A phenylalanine on a beta strand marked the heart of the site on this target, a WSC domain-containing protein from Owenia fusiformis. A 68-residue minibinder was modelled against it and changed one candidate at a time. Each candidate was built on, and compared with, the best design so far, called the template. All structures and outcomes here were computed, so they are plausible predictions that no measurement has confirmed.

Target sequence: MIPTPICLAIVFYLGCFKDRAHVAGARDMDGLGLPHGFQHQEMTIEICTNYCRTRGFKYAGVQWAYSCYCADKFGKYGNAAESACKMACKGNPNQDCGGDERNGIFLVR

Starting binder: DEDEDFRYVEITLKLKDGLKPRAQVYPKYIKSVKDKKDLIKAYNAVVEEYDLNPKDFELISIRKVPKR

Predicted starting complex, target first:
Amino acid sequence: MIPTPICLAIVFYLGCFKDRAHVAGARDMDGLGLPHGFQHQEMTIEICTNYCRTRGFKYAGVQWAYSCYCADKFGKYGNAAESACKMACKGNPNQDCGGDERNGIFLVR
Amino acid sequence: DEDEDFRYVEITLKLKDGLKPRAQVYPKYIKSVKDKKDLIKAYNAVVEEYDLNPKDFELISIRKVPKR
Repeated sequence: MIPTPICLAIVFYLGCFKDRAHVAGARDMDGLGLPHGFQHQEMTIEICTNYCRTRGFKYAGVQWAYSCYCADKFGKYGNAAESACKMACKGNPNQDCGGDERNGIFLVR
Repeated sequence: DEDEDFRYVEITLKLKDGLKPRAQVYPKYIKSVKDKKDLIKAYNAVVEEYDLNPKDFELISIRKVPKR
């Protein structure tokens, strides 16, 4: 049987959203319970969405070029300007991986 | 590949609940975007990949996003 390929070339972007990194327990997307999320020095949107999918979460948020957050809810602090989510992903310069205290949020499928 | 100057094709949908997700189709999946048929191919790939039912959304736009 051919394994179901994860489509690394198609992602479903939901927008740029505010986060709070410096107040304990205040993260917008805190499903992982990690204060600094899942970090990967070659982060791509697909790495983050796959990480969240295998853990059963509906949404993946990329932040600060290499951080990843997962959750079933988001938007606690509202939208941010799209210009605030333009940090290039460490693992793919053609992808945007959020910004400082800004989650670029993607649907996990 | 003459169309190496784009980052991805962006497809904006409107779901029944008012949410407007933006699918991003990267060059790995669609190697060249030269005309409208290439944009439609990217749209078809999103529909097929996510098993979307046309009754559940409205297509708003398809556009090529340039490199930064």

That phenylalanine, Phe12, met Pro21, Ala23 and Tyr50 of the binder. The binder's second strand and the following loop ran alongside the target, with Arg22, Gln24 and Tyr26 forming backbone hydrogen bonds to target Tyr13, Val11 and Ala9, respectively. The binder's helix covered target Ile10, while its Arg7 and Arg68 formed salt bridges with target Asp96.

## Candidate 1: P21V

P21V was predicted to boost binding. In the binder's second strand, proline had touched target Phe12; valine kept that contact and also reached Leu14. Its branched, nonpolar side chain suits a strand and probably covered this hydrophobic patch more fully. This candidate became the template.

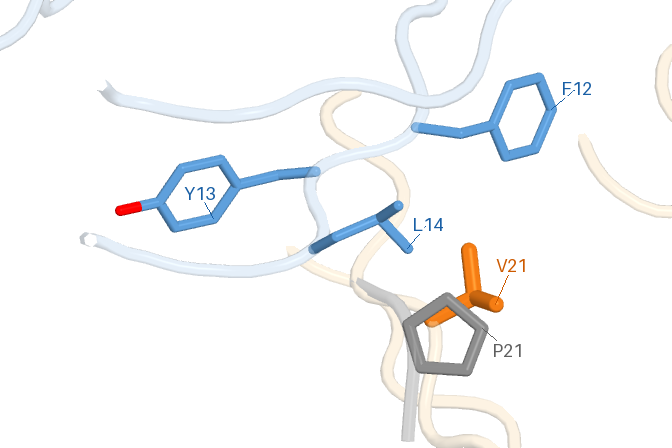
P21V beside target Phe12, Tyr13 and Leu14, with the old side chain in gray, the new one in orange and target residues in blue. These views use one predicted model apiece and draw its polar contacts as dashes; the text goes by what most predictions agree on, which may be fewer bonds.

## Candidate 2: R7S/A23L

R7S/A23L brought a large predicted loss and was discarded. Arg7, in the binder's first strand, had touched target Asn94 and paired with Asp96, while binder Ala23 lay against target Phe12. The changed binder could not be placed reliably. Loss of the charge or crowding by leucine could each have been responsible.

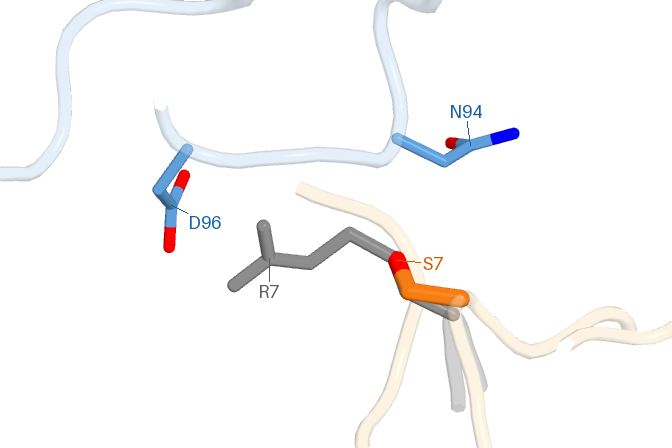
R7S with target Asn94 and Asp96.

## Candidate 3: Y29F/E49Y

With Y29F/E49Y, the modelled interface deteriorated. Binder loop position 29 traded target Cys7 and Ile10 for Ile6, and helix position 49 traded target Ile10 and Phe12 for Ile6 and Cys7. Contact thus shifted away from the central hydrophobic residues, perhaps a poor exchange. The template stayed.

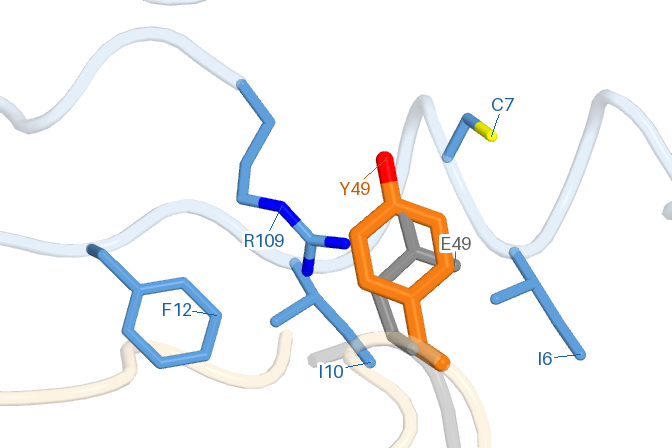
E49Y with target Ile6, Cys7, Ile10, Phe12 and Arg109.

## Candidate 4: V46N/E49I

Predicted affinity fell sharply with V46N/E49I, and neither change was kept. In the binder's helix, Val46 had grazed target Ile10 and Phe12, and Glu49 had rested against both. Asn46 only brushed target Ala9, Ile49 found no lasting partner, and binder Tyr29 lost target Ile10. A polar amide may have been ill suited to this greasy surface.

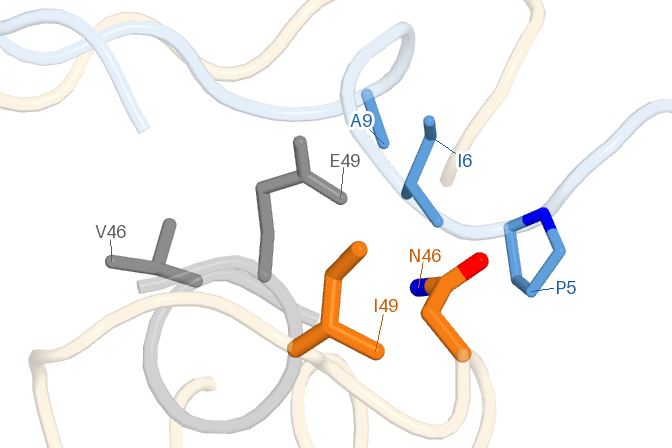
V46N/E49I near target Pro5, Ile6 and Ala9, with the old binder superimposed on the new pose.

## Candidate 5: Y29K/A45L

Y29K/A45L left predicted binding about the same and was not adopted. Binder Tyr29 had leaned on target Cys7 and Ile10, whereas lysine made no persistent contact. On the binder's helix, position 45 exchanged a faint touch on target Ile10 for one on Leu8.

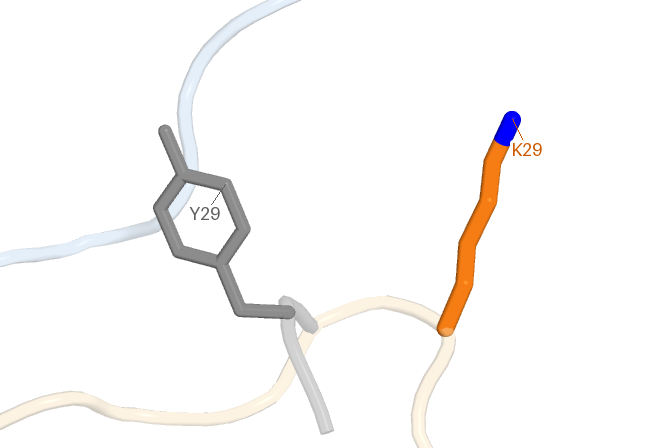
Y29K with the old binder superimposed on the new pose and no target residue near enough to draw.

## Candidate 6: Y29K

On its own, Y29K made no appreciable difference to predicted affinity. Lysine only skimmed target Cys7 and Leu8, in place of tyrosine's fuller contact with Cys7 and Ile10. This suggested that the ring was dispensable: a visible contact need not contribute much. The template kept Tyr29.

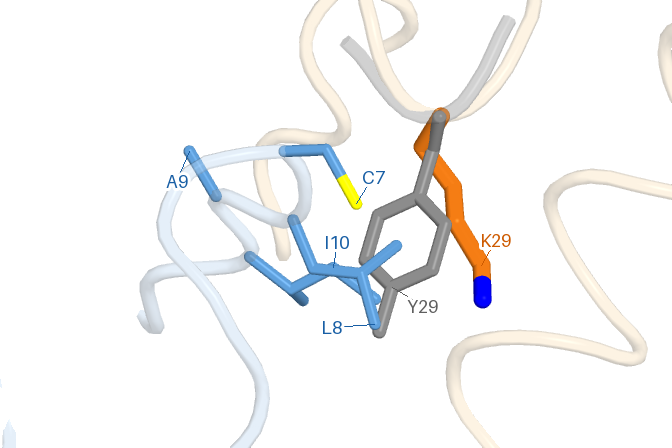
Y29K with target Cys7, Leu8, Ala9 and Ile10.

## Candidate 7: R7E/Y26F

R7E/Y26F was predicted to diminish binding greatly and was dropped. Binder Tyr26 had bonded to the backbone of target Ala9 and touched Gln95, but the candidate had no dependable docked arrangement. Phenylalanine removed only a hydroxyl, whereas glutamate reversed the charge facing target Asp96. Repulsion seemed the likelier cause, though it was not tested alone.

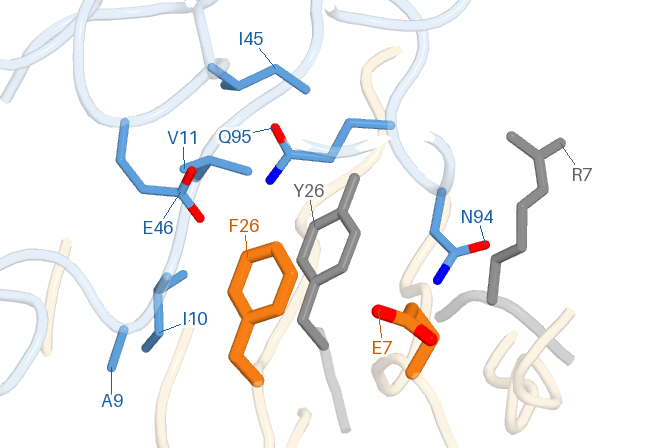
R7E/Y26F with target residues including Ala9, Val11, Asn94 and Gln95.

## Candidate 8: R7K/Q24R

A large predicted loss followed R7K/Q24R, so the template stood. Binder Arg7 had paired with target Asp96, and binder Gln24 had lain across target Val11 and Tyr13. The new placement was too uncertain to read contacts from. Keeping a positive charge at position 7 was not enough in this combination.

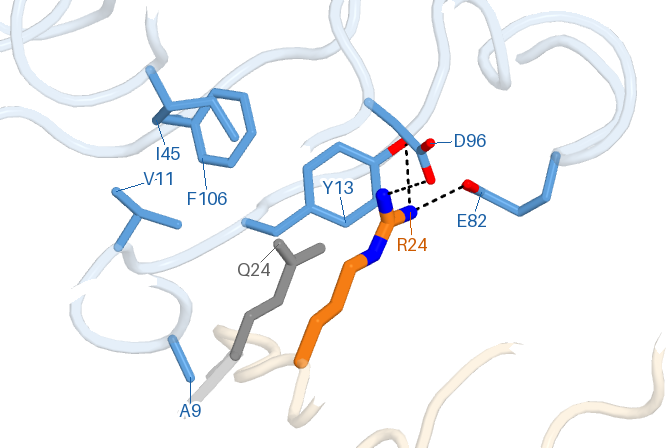
Q24R with target residues including Val11, Tyr13 and Phe106.

## Candidate 9: Y26P/A45I

With Y26P/A45I, the modelled interface improved. Proline, which has no backbone NH, gave up the binder loop's hydrogen bond to target Ala9 and its contact with Gln95, retaining just a light touch on Ala9. Binder Ile45 grazed target Ile6 as well as Ile10.

Elsewhere, binder Glu49 reached target Ile6 and binder Tyr50 gained packing and a hydrogen bond at target Cys7, while binder Gln24 and Tyr29 lost target Tyr13 and Ile10, respectively. A stiffer loop or a better seated helix may have outweighed the losses. Both changes entered the template.

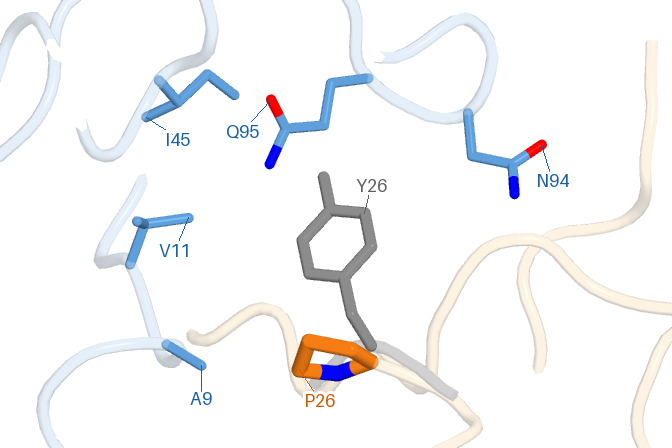
Y26P with target residues including Ala9, Val11, Asn94 and Gln95.

## Candidate 10: R7K/I45F

R7K/I45F made predicted affinity fall steeply and was rejected. Binder Lys7 preserved the contacts with target Asn94 and Asp96, binder Phe45 settled on target Ile10, and binder Leu19 reached target Leu14. However, binder Tyr29 lost target Ile6, and binder Arg68 lost target Ala88 and its hydrogen bond to Pro93. Either change might have shifted the binder at the expense of these other contacts.

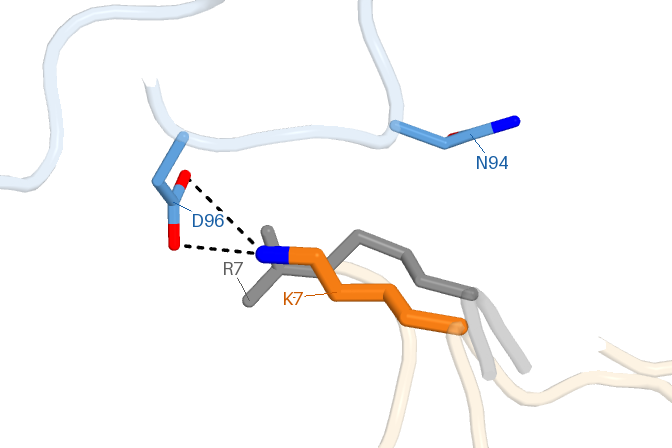
R7K with target Asn94 and Asp96.

## Candidate 11: A23E/Y50K

For A23E/Y50K, the predicted loss was severe, and the template remained. Binder Ala23 and Tyr50 had both touched target Phe12, with the tyrosine also hydrogen bonding to the backbone of target Cys7 and Ile10. No trustworthy complex emerged. Burying charges beside a phenyl ring is usually costly, and losing the tyrosine probably added to the damage.

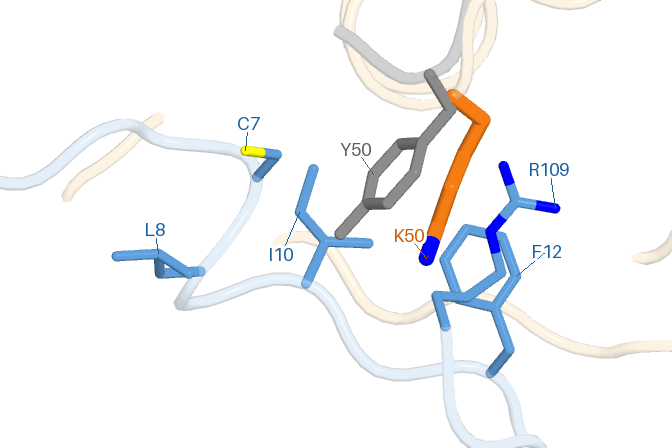
Y50K superimposed on the earlier design's pose, with target Cys7, Leu8, Ile10, Phe12 and Arg109.

## Candidate 12: Y29K/D35T

Predicted affinity rose with Y29K/D35T. Binder position 29 moved from target Ile6 and Ala9 onto Ile10, which binder Pro26 now also met. Binder Glu49 lost target Ile6, and binder Tyr50 lost its hydrogen bond to target Cys7. Loop position 35 had no lasting target contact before or after.

Lysine's long hydrocarbon stem may have helped enclose Ile10. Yet Y29K had been neutral on an earlier template, so the gain could have depended on D35T or on the new background. Both changes were carried forward.

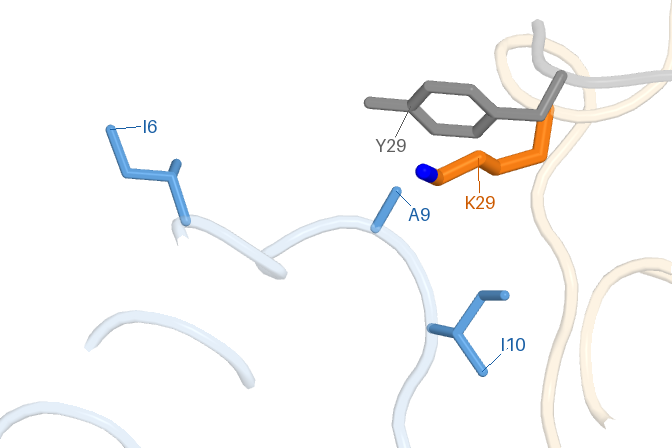
Y29K with target Ile6, Ala9 and Ile10.

## Candidate 13: Y8E/R22I

Y8E/R22I was predicted to diminish binding markedly and was set aside. In the binder's first strand, Glu8 lost tyrosine's faint contacts with target Asn94 and Asp96. Binder Ile22 retained both the backbone bond and the packing with target Tyr13. These small differences did not explain the result, although a more negative binder may have suited the Asp96 region poorly.

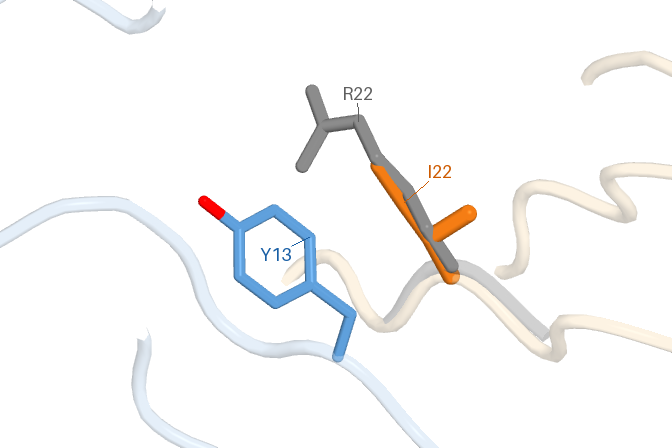
R22I with target Tyr13.

## Candidate 14: R7E/R22K

The modelled interface deteriorated badly under R7E/R22K, leaving the template in place. Binder Glu7 lost the salt bridge to target Asp96 and scarcely reached Asn94. Binder Lys22 held the backbone bond to target Tyr13 but lost the packing, while binder Leu19 gained target Leu14. Charge reversal was again a plausible, unisolated cause.

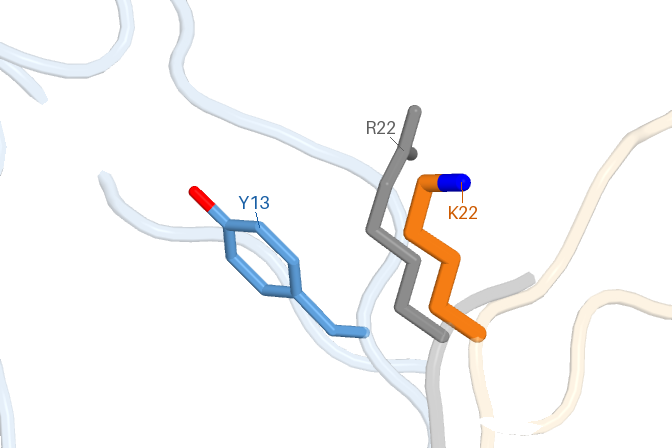
R22K with target Tyr13.

## Candidate 15: Q24S/K67Y

Q24S/K67Y produced a large predicted loss and went no further. Binder Gln24 had bonded to and rested on target Val11, while Lys67, in the binder's tail, had brushed target Asn94. The candidate's position on the target was unresolved. Serine may have covered Val11 too poorly, or tyrosine may have disturbed the neighbouring binder Arg68.

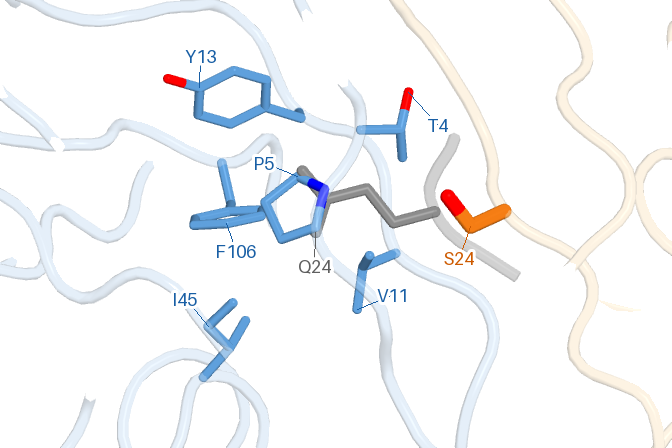
Q24S with target residues including Val11, Tyr13 and Phe106.

## Candidate 16: R22K/Q24R

With R22K/Q24R, predicted affinity fell far below that of the template, which was retained. Both binder residues kept their backbone bonds and packing, Arg24 added target Tyr13, and binder Leu19 met target Leu14. Binder Pro26 and Lys29, however, came off target Ile10. Uncovering it may have cost more than the added contacts returned.

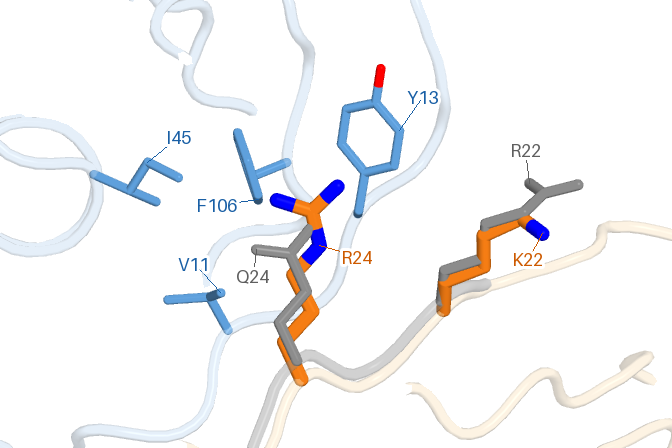
R22K/Q24R with target Val11, Tyr13, Ile45 and Phe106.

## Candidate 17: R7Q/P26F

R7Q/P26F gave a predicted loss and was not kept. Binder Gln7 replaced the salt bridge with hydrogen bonds to target Asp96 and the Asn94 backbone. Binder Phe26 restored the backbone bond to target Ala9 and reached Val11, Asn94 and Gln95, but left Ile10. Binder Gln24 and Pro27 also gained target Tyr13 and Asn94, respectively. The broader contact apparently could not offset losing the charge pair, the proline or both.

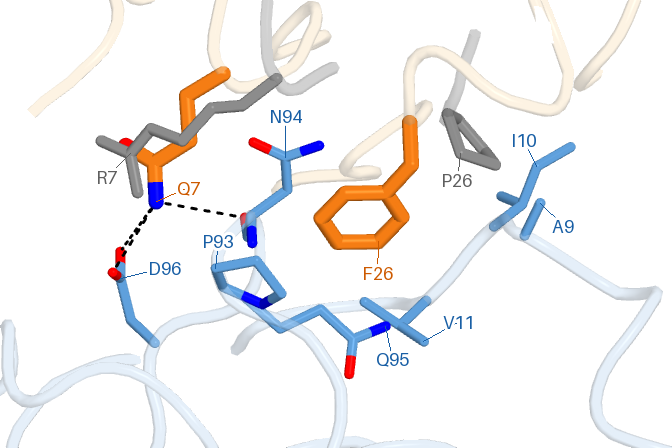
R7Q/P26F with target residues including Ala9, Ile10, Asn94, Gln95 and Asp96.

## The resulting design

Candidate 12 was the best overall. It carried P21V/Y26P/Y29K/D35T/A45I, with a large predicted gain over the start and a confidently modelled interface.

Final binder: DEDEDFRYVEITLKLKDGLKVRAQVPPKKIKSVKTKKDLIKAYNIVVEEYDLNPKDFELISIRKVPKR

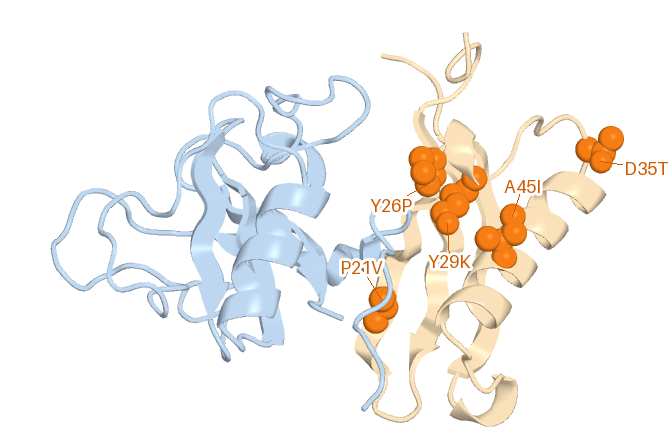
The whole final complex, with the target in pale blue, the binder in pale orange and side chains that differ from the start as orange spheres.

The predictions favored a binder strand paired to target Tyr13 and Val11 through Arg22 and Gln24, with nonpolar cover alongside. On the binder, that meant valine at 21 for target Phe12 and Leu14, a small alanine at 23, and Val46 and aromatic Tyr50 over target Ile10 and Phe12. Binder Val25, Pro26 and Lys29 further enclosed Ile10, whose backbone accepted a hydrogen bond from Tyr50.

At target Asp96, the predictions favored keeping binder Arg7 and Arg68. Every candidate that replaced Arg7, Arg22 or Gln24 lost ground, although always with a second change present, and Arg68 was never varied. With the same caution about paired changes, the predictions argued against acidic residues near Asp96, polar or charged replacements at binder positions 23, 46 and 50, and new contacts gained at the price of uncovering target Ile10.